Mutating an antibody Fv against a bacterial MIP18 family-like protein

The target is a bacterial MIP18 family-like domain-containing protein. The surface the binder covers runs along an acidic helix near the N-terminus, through the loop that follows, and across to a helix near the C-terminus, with another helix at its edge.

Target sequence: MSDEDLVYEVLKECYDPEIPLNVVDLGLIYEVKANTDSVDIKMSVTSPACPSGTVIAGDIQKKLTEAGFPTPKVQIVMEPAWSPQRISEAGRKALGI

Starting antibody Fv: VH: QVQLQESGPGLVKPSETLSLTCTVSGFPLSYYIWHWVRQAPGKGLEWLGVIYYGGLTDYNTPFTSRLTISVDTSKNQFSLKLSSVTAADTAVYYCARQHGSLFDHWGQGTLVTVSS VL: EIVLTQSPDFQSVTPKEKVTITCRASQSVELSLHWYQQKPDQSPKLLIKHVRLLNSGIPSRFSGSGSGTDFTLTINSLEAEDAATYYCQQNYELPVTFGQGTKLEIK

Backbone model:
């Protein structure tokens, strides 16, 4: 069990403001790297026109800081583009799709 | 502030159907996953089942033939029906919110007694 | 289904002392092990999430540790208000299961 695994569990507490599903099950989290003095997170958004990225990043930073992790750094990327195929099996079950 | 409140009859006769409602305030049902848990007097916690906001359910194995969990989003409520009850179903019934993987909010609990 | 076995079932303890409660899972639950406190006539209250993270508002005298199948809840300096029943819970897989509970009393 690694600190990165624990980061993913905390990230499941962070929800997309548009689609009622946490960011891990929605498939928005592309990479997590737990370093000595930072936690680096690479993520995307469901649409390039959607302003949700800054809202989600703020929530992630708050929750990881409250959990005692070193400085969370969230990078929002547009490549590769997010697609519905990235939604996890658990996410599809929760959404009923 | 999220609040959950169980309601329903406190006394149910054997062989009848136990019916409870959980009213959720402070947050819409559509964002989370909702559970029923019970606790017989002096005993531990027993998970009954879950409903996803998409309408799918999963039930604990002993209850699959008797339990129905449903949701009414217009009233922000979800419900439990347990058919063919016996004295073994006497318990405090809790509703709970799943946030992420956590049961972070619980109702106050309601005692249901199964007795003639 | 995953069985959680707590130890001890009951413990009478002196204030200010350290208390340790264990939870053993019949198979690995990874980090999906959580601890709840329940006082008489109250609903369970989440204390420790994901093995070792304190829930918001929980005093720092509570801590969690362990991994895989063996987990521990520690109260480092017991307060009178900590008299309660404690449950471990897993939701790694359905059905969700709880330990049988550990009741703490103050001497």

All structures and binding outcomes here are computed predictions rather than measurements. Residues are numbered sequentially along each chain, not by an antibody scheme. Each step is made from the best design so far and compared with it.

Heavy-chain Tyr52 rests against target Lys93 and Ala94, and heavy-chain Asp58 forms a salt bridge with that lysine. Does Y52L+D58S leave binding better or worse?

Result: Far worse, by prediction, and the variant cannot be placed reliably on the target. Losing the ring, the charge or both probably loosens the hold around target Lys93.

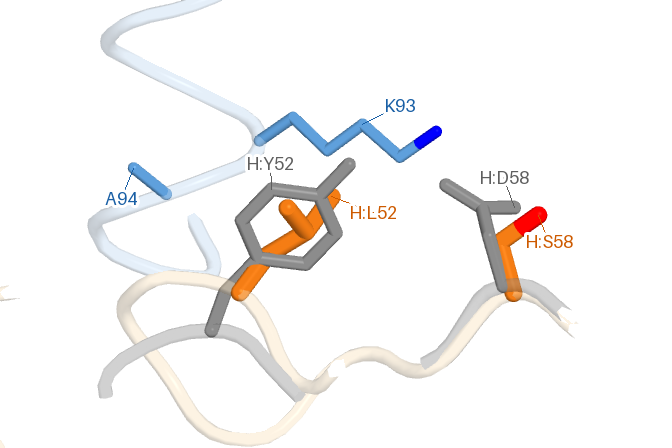
Heavy-chain Y52L+D58S is laid onto the earlier pose, with old side chains gray, new ones orange, and target Lys93 and Ala94 blue. In every panel, a dashed line is a polar contact in that particular model; only those that persist from model to model count as bonds in the text.

Heavy-chain Tyr53 touches target Pro20, Ala94 and Leu95 and hydrogen-bonds to the Pro20 backbone. What happens to binding with Y53R?

Result: Predicted binding stays about level, and the mutation is set aside. Arginine still touches target Pro20 and Leu95, and its backbone bonds to those of Ala94 and Gly96. Heavy-chain Gly54 and Leu56 lose their respective contacts with target Ala94 and Lys93, so gains and losses may cancel.

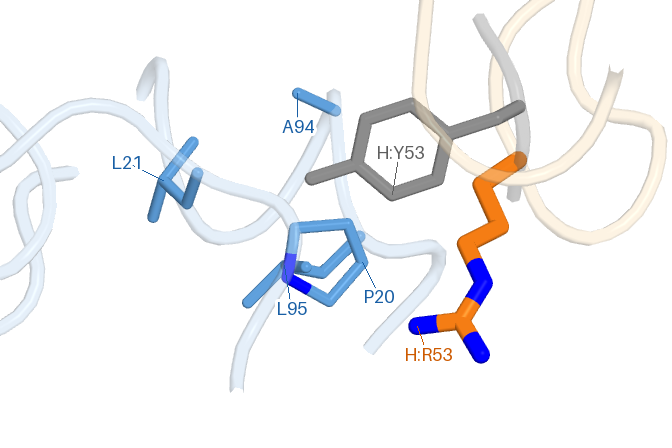
Heavy-chain Y53R is shown with target Pro20, Leu21, Ala94 and Leu95.

Heavy-chain Ser101, in CDR-H3, only grazes target Glu9. How does S101F affect the binder?

Result: It is expected to fall far short of the best design so far. No dependable bound arrangement emerges, perhaps because a phenyl ring needs more room than this spot offers.

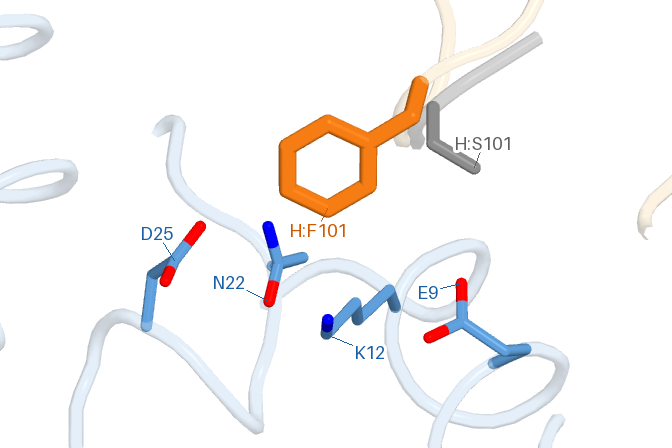
Heavy-chain S101F is shown with target Glu9, Lys12, Asn22 and Asp25.

Light-chain Leu53, in CDR-L2, lies against target Leu6 and Ala67. Is L53R one to keep or drop?

Result: Drop it; predicted binding suffers badly, and the binding position becomes uncertain. A long, charged side chain likely suits this nonpolar patch poorly.

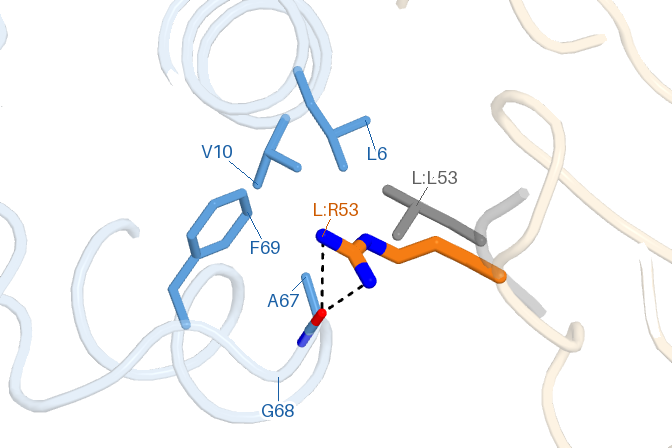
Light-chain L53R appears beside target Leu6, Val10, Ala67 and Phe69.

Light-chain Lys49, a framework residue, makes a salt bridge with target Glu13. Would K49E make binding worse or better?

Result: Far worse in the prediction, with no trustworthy model of the complex. Reversing the charge presumably turns attraction to the acidic helix into repulsion.

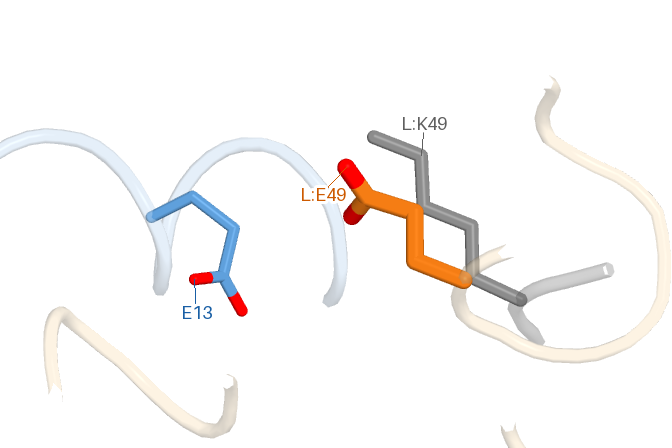
Light-chain K49E is shown with target Glu13.

Light-chain Leu31 contacts target Met1, Asp5, Leu6 and Glu9, while light-chain Leu53 meets target Leu6 and Ala67. Is binding increased, decreased or unchanged by L31G+L53V?

Result: Essentially unchanged, as computed, so the starting design stays. Glycine just brushes target Met1 and Glu9, and valine retains Ala67. Heavy-chain Ser101 gains a hydrogen bond to target Glu9 and heavy-chain His99 settles against target Glu13, which may offset both the lost packing and the approach of light-chain Glu30 to the like-charged target Asp5.

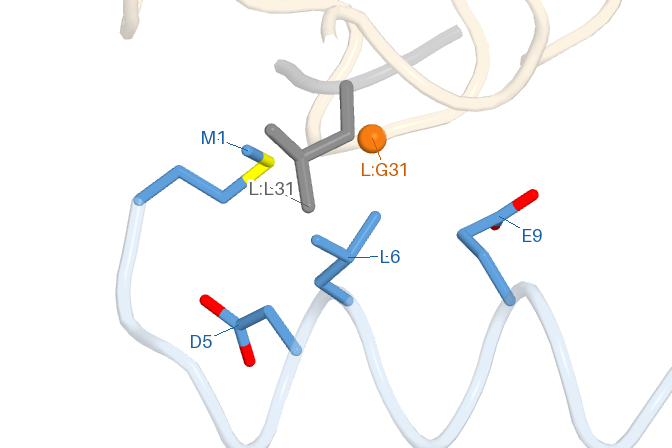
Light-chain L31G is shown with target Met1, Asp5, Leu6 and Glu9.

Heavy-chain Tyr52 sits on target Lys93 and Ala94, and light-chain His50 on target Glu9. Does heavy-chain Y52F + light-chain H50Y leave binding better or worse?

Result: Predicted binding is far worse, with no clear placement on the target. The missing hydroxyl at heavy-chain 52 or the larger ring at light-chain 50 could be responsible; this step cannot separate them.

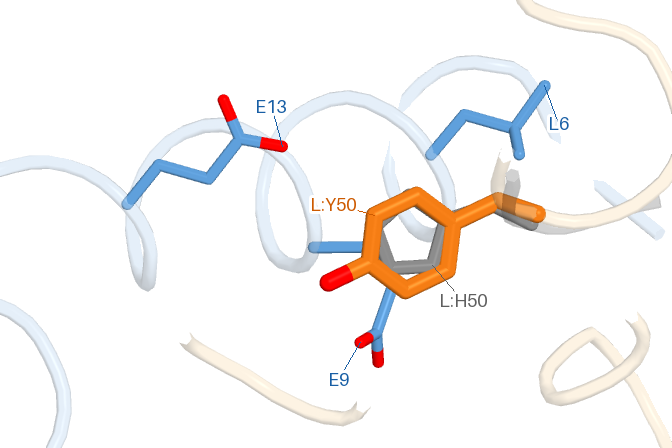
Light-chain H50Y appears beside target Leu6, Glu9 and Glu13.

What happens to binding when heavy-chain Y52Q alone replaces the ring lying against target Lys93 and Ala94?

Result: Predicted binding decreases sharply, and the bound geometry is unresolved. Glutamine can hydrogen-bond but has no broad aromatic face, which suggests that the ring's packing matters here.

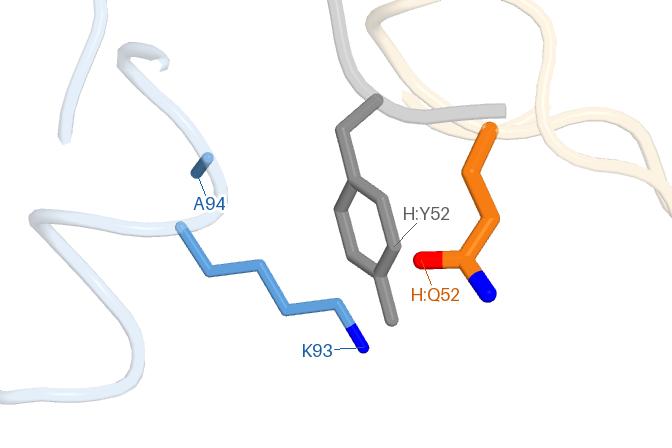
Heavy-chain Y52Q is shown with target Lys93 and Ala94.

Heavy-chain Tyr31, in CDR-H1, leans on Tyr15 and Pro20 in the target's loop. How does Y31K compare with the best design so far?

Result: It is predicted to roughly match it and is not carried forward. Lysine keeps target Pro20 and hydrogen-bonds to the Pro17 backbone. Heavy-chain His99 gains packing with target Glu13, while light-chain Leu53 leaves target Ala67. A ring seems dispensable at heavy-chain 31.

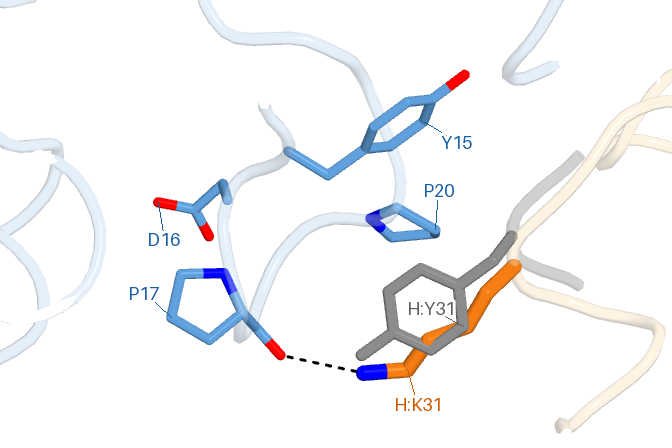
Heavy-chain Y31K is shown with target Tyr15, Asp16, Pro17 and Pro20.

Heavy-chain Asp58 pairs with target Lys93, whereas light-chain Glu30 has no steady partner on the target. Is heavy-chain D58S + light-chain E30L one to keep or drop?

Result: Drop it; modelled binding suffers greatly, and no reliable complex emerges. The lost salt bridge is the likelier cause, although D58S is not tested alone.

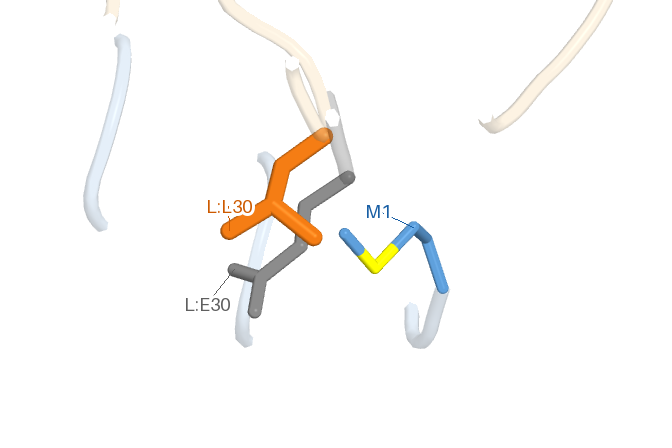
Light-chain E30L appears with target Met1.

Heavy-chain Tyr53, in CDR-H2, bonds to the backbone of target Pro20 and lies against Pro20, Ala94 and Leu95. Would Y53P make binding worse or better?

Result: Far better, by prediction, and this becomes the best design so far. Proline touches only target Ala94, and light-chain Leu53 loses target Ala67, so the contacts do not explain the gain. Proline's restricted backbone may hold the loop in a shape that fits.

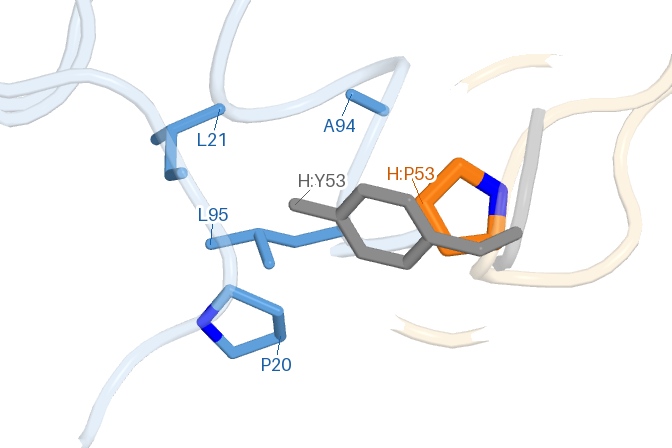
Heavy-chain Y53P is shown with target Pro20, Leu21, Ala94 and Leu95.

Heavy-chain Tyr32 rests on target Tyr15, which also hydrogen-bonds to the backbone of heavy-chain Gly100. With heavy-chain Pro53 now in place, is binding increased, decreased or unchanged by Y32F+G100F?

Result: Greatly decreased, as computed, with no convincing bound structure. A bulky ring in place of glycine may prevent close backbone approach, though the hydroxyl lost from heavy-chain 32 could also matter.

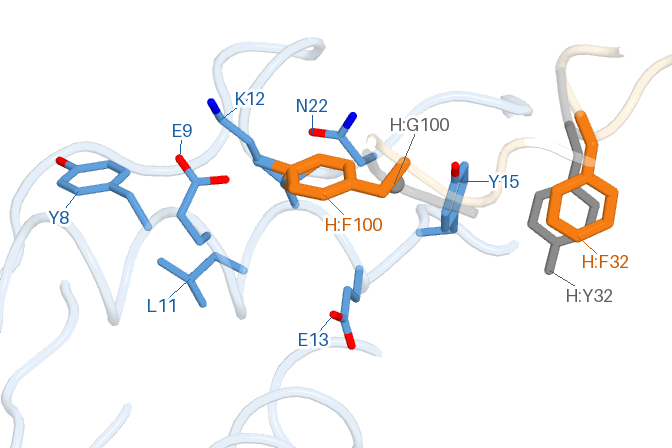
Heavy-chain Y32F+G100F appears among target residues including Glu9, Lys12, Glu13 and Tyr15.

Light-chain Lys49 still forms its salt bridge with target Glu13. Does K49N leave binding better or worse?

Result: Far worse in the prediction. Asparagine makes no lasting target contact, and target Glu9 gains a hydrogen bond from light-chain His50 while losing light-chain Leu31. Since neutral and acidic replacements both fare badly, lysine's positive charge and reach appear important.

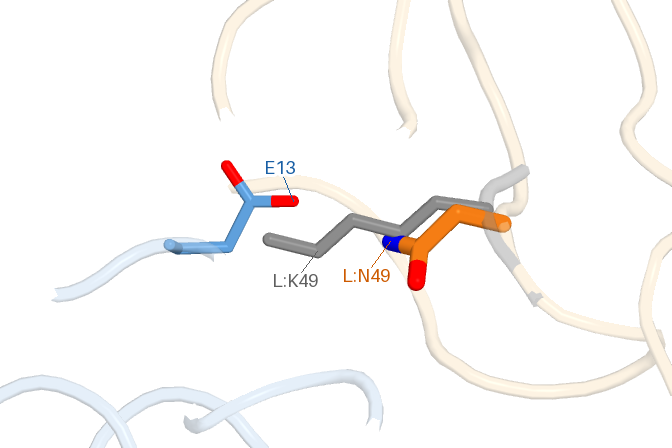
Light-chain K49N is shown with target Glu13.

Heavy-chain Gly54 hydrogen-bonds to target Ala94, backbone to backbone. What happens to binding with G54L?

Result: Predicted binding decreases. The bond disappears, and leucine only skims target Leu95 and Gly96. Glycine probably allows a turn or a close approach that leucine hinders.

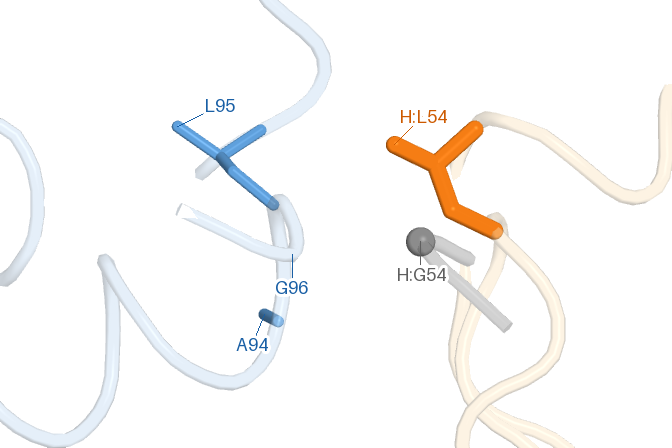
Heavy-chain G54L appears beside target Ala94, Leu95 and Gly96.

Heavy-chain Leu102, in CDR-H3, lies against target Glu13. How does L102F affect the binder?

Result: It is expected to perform about as well as the best design so far, so leucine stays. Phenylalanine keeps the contact, and light-chain Leu53 regains target Ala67. Hydrogen bonds are lost between heavy-chain Tyr31 and the target Asp16 backbone and between heavy-chain Gly100 and target Tyr15, in what looks like an even trade.

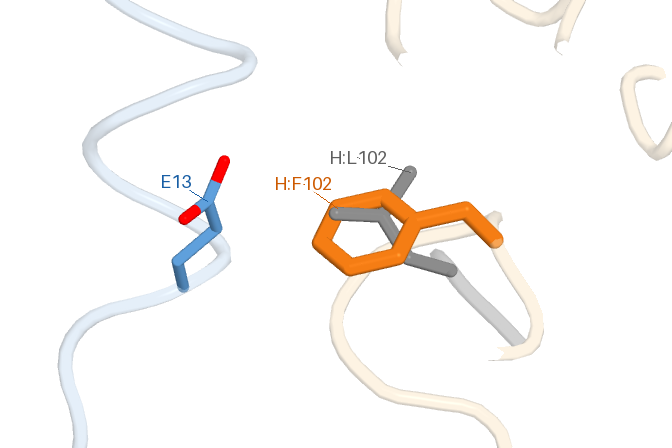
Heavy-chain L102F is shown with target Glu13.

Light-chain Leu31, in CDR-L1, now touches target Asp5, Leu6 and Glu9. Is L31R one to keep or drop?

Result: Drop it; predicted binding suffers heavily. Arginine touches target Met1, Asp5 and Glu9 and even forms a salt bridge with Glu9, while light-chain Val51 picks up target Met1. Contact with target Leu6 is lost, but the tolerated glycine variant lacks it too, so the contacts leave the drop unexplained. Arginine's bulk or the cost of burying its charge may contribute.

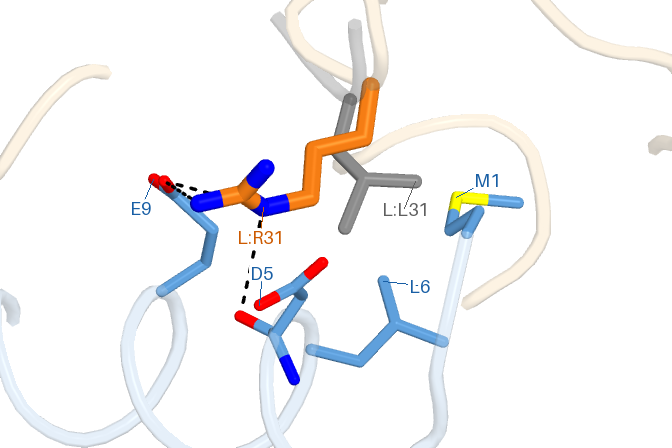
Light-chain L31R is shown with target Met1, Asp5, Leu6 and Glu9.

Heavy-chain Asp58 pairs with target Lys93, while light-chain Arg52 pairs with target Asp3 and touches Leu6. Would heavy-chain D58Y + light-chain R52H make binding worse or better?

Result: Far worse, as modelled, and the binder's position is uncertain. Salt bridges in separate parts of the interface are probably lost together, so neither mutation can take the blame alone.

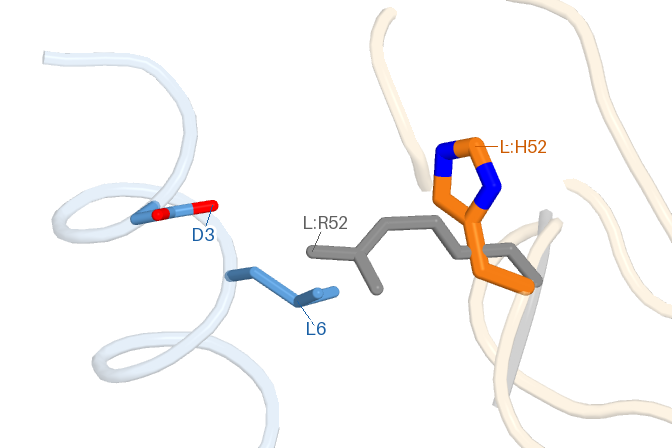
Light-chain R52H is laid onto the earlier pose beside target Asp3 and Leu6.

Heavy-chain Tyr31 touches target Tyr15 and Pro20 and bonds to the backbones of Asp16 and Pro17. Heavy-chain His99 touches target Glu13 and Tyr15 and bonds to the Glu13 backbone. Is binding increased, decreased or unchanged by Y31M+H99L?

Result: Increased, by prediction, and both mutations are kept. Methionine lies against target Glu18 and Pro20, and leucine against target Glu13 and Tyr15. Heavy-chain Pro53 now reaches target Pro20, and light-chain Lys49 adds packing with target Glu13. A snugger nonpolar fit may outweigh the lost hydrogen bonds, though each mutation's share is unknown.

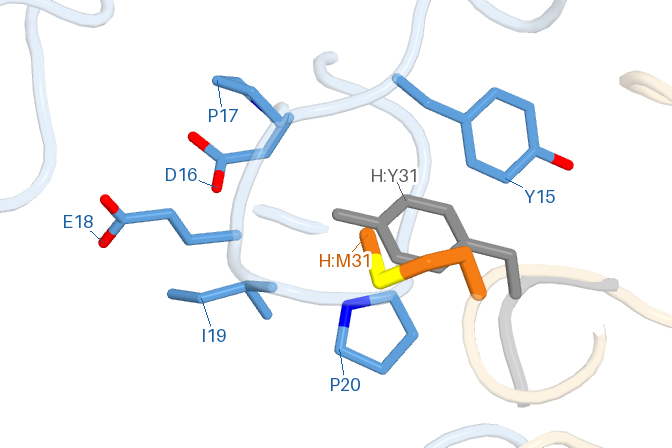
Heavy-chain Y31M is shown with the target loop from Tyr15 to Pro20.

The best design overall carries heavy-chain Y31M+Y53P+H99L. It is predicted to bind far better than the starting design, with a confidently modelled interface.

Final sequence: VH: QVQLQESGPGLVKPSETLSLTCTVSGFPLSMYIWHWVRQAPGKGLEWLGVIYPGGLTDYNTPFTSRLTISVDTSKNQFSLKLSSVTAADTAVYYCARQLGSLFDHWGQGTLVTVSS VL: EIVLTQSPDFQSVTPKEKVTITCRASQSVELSLHWYQQKPDQSPKLLIKHVRLLNSGIPSRFSGSGSGTDFTLTINSLEAEDAATYYCQQNYELPVTFGQGTKLEIK

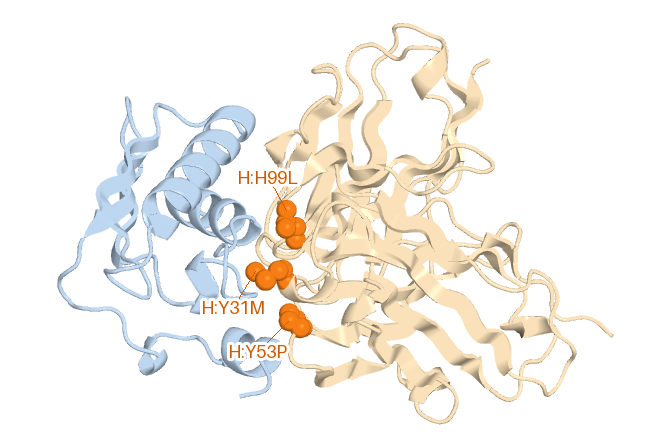
The whole final complex shows the target in pale blue, the binder in pale orange, and side chains that differ from the start as orange spheres.

What does this target want from a binder? Around target Lys93 and Ala94, the predictions favor a heavy-chain loop with tyrosine at 52, proline at 53 and glycine at 54 for the backbone bond. Heavy-chain Leu56 and Asp58 flank the lysine, although the case for the aspartate rests on combined mutations.

From target Glu13 to Pro20, they favor nonpolar heavy-chain Met31 and Leu99 as a pair, with heavy-chain Tyr32 against target Tyr15 and small residues at heavy-chain 100 and 101. Heavy-chain 102 accepts leucine or phenylalanine. Along the acidic helix, they favor light-chain Lys49 opposite target Glu13 and, less certainly, light-chain His50 by target Glu9 and light-chain Arg52 opposite target Asp3. Uncharged residues suit light-chain 31 and 53, where smaller ones are tolerated together.

The predictions argue against giving up the existing salt bridges or the heavy-chain Tyr52 ring, against bulk at heavy-chain 54, 101 and probably 100, and against arginine at light-chain 31 or 53. Even on this acidic surface, the modelled value of a positive charge depends on where it sits.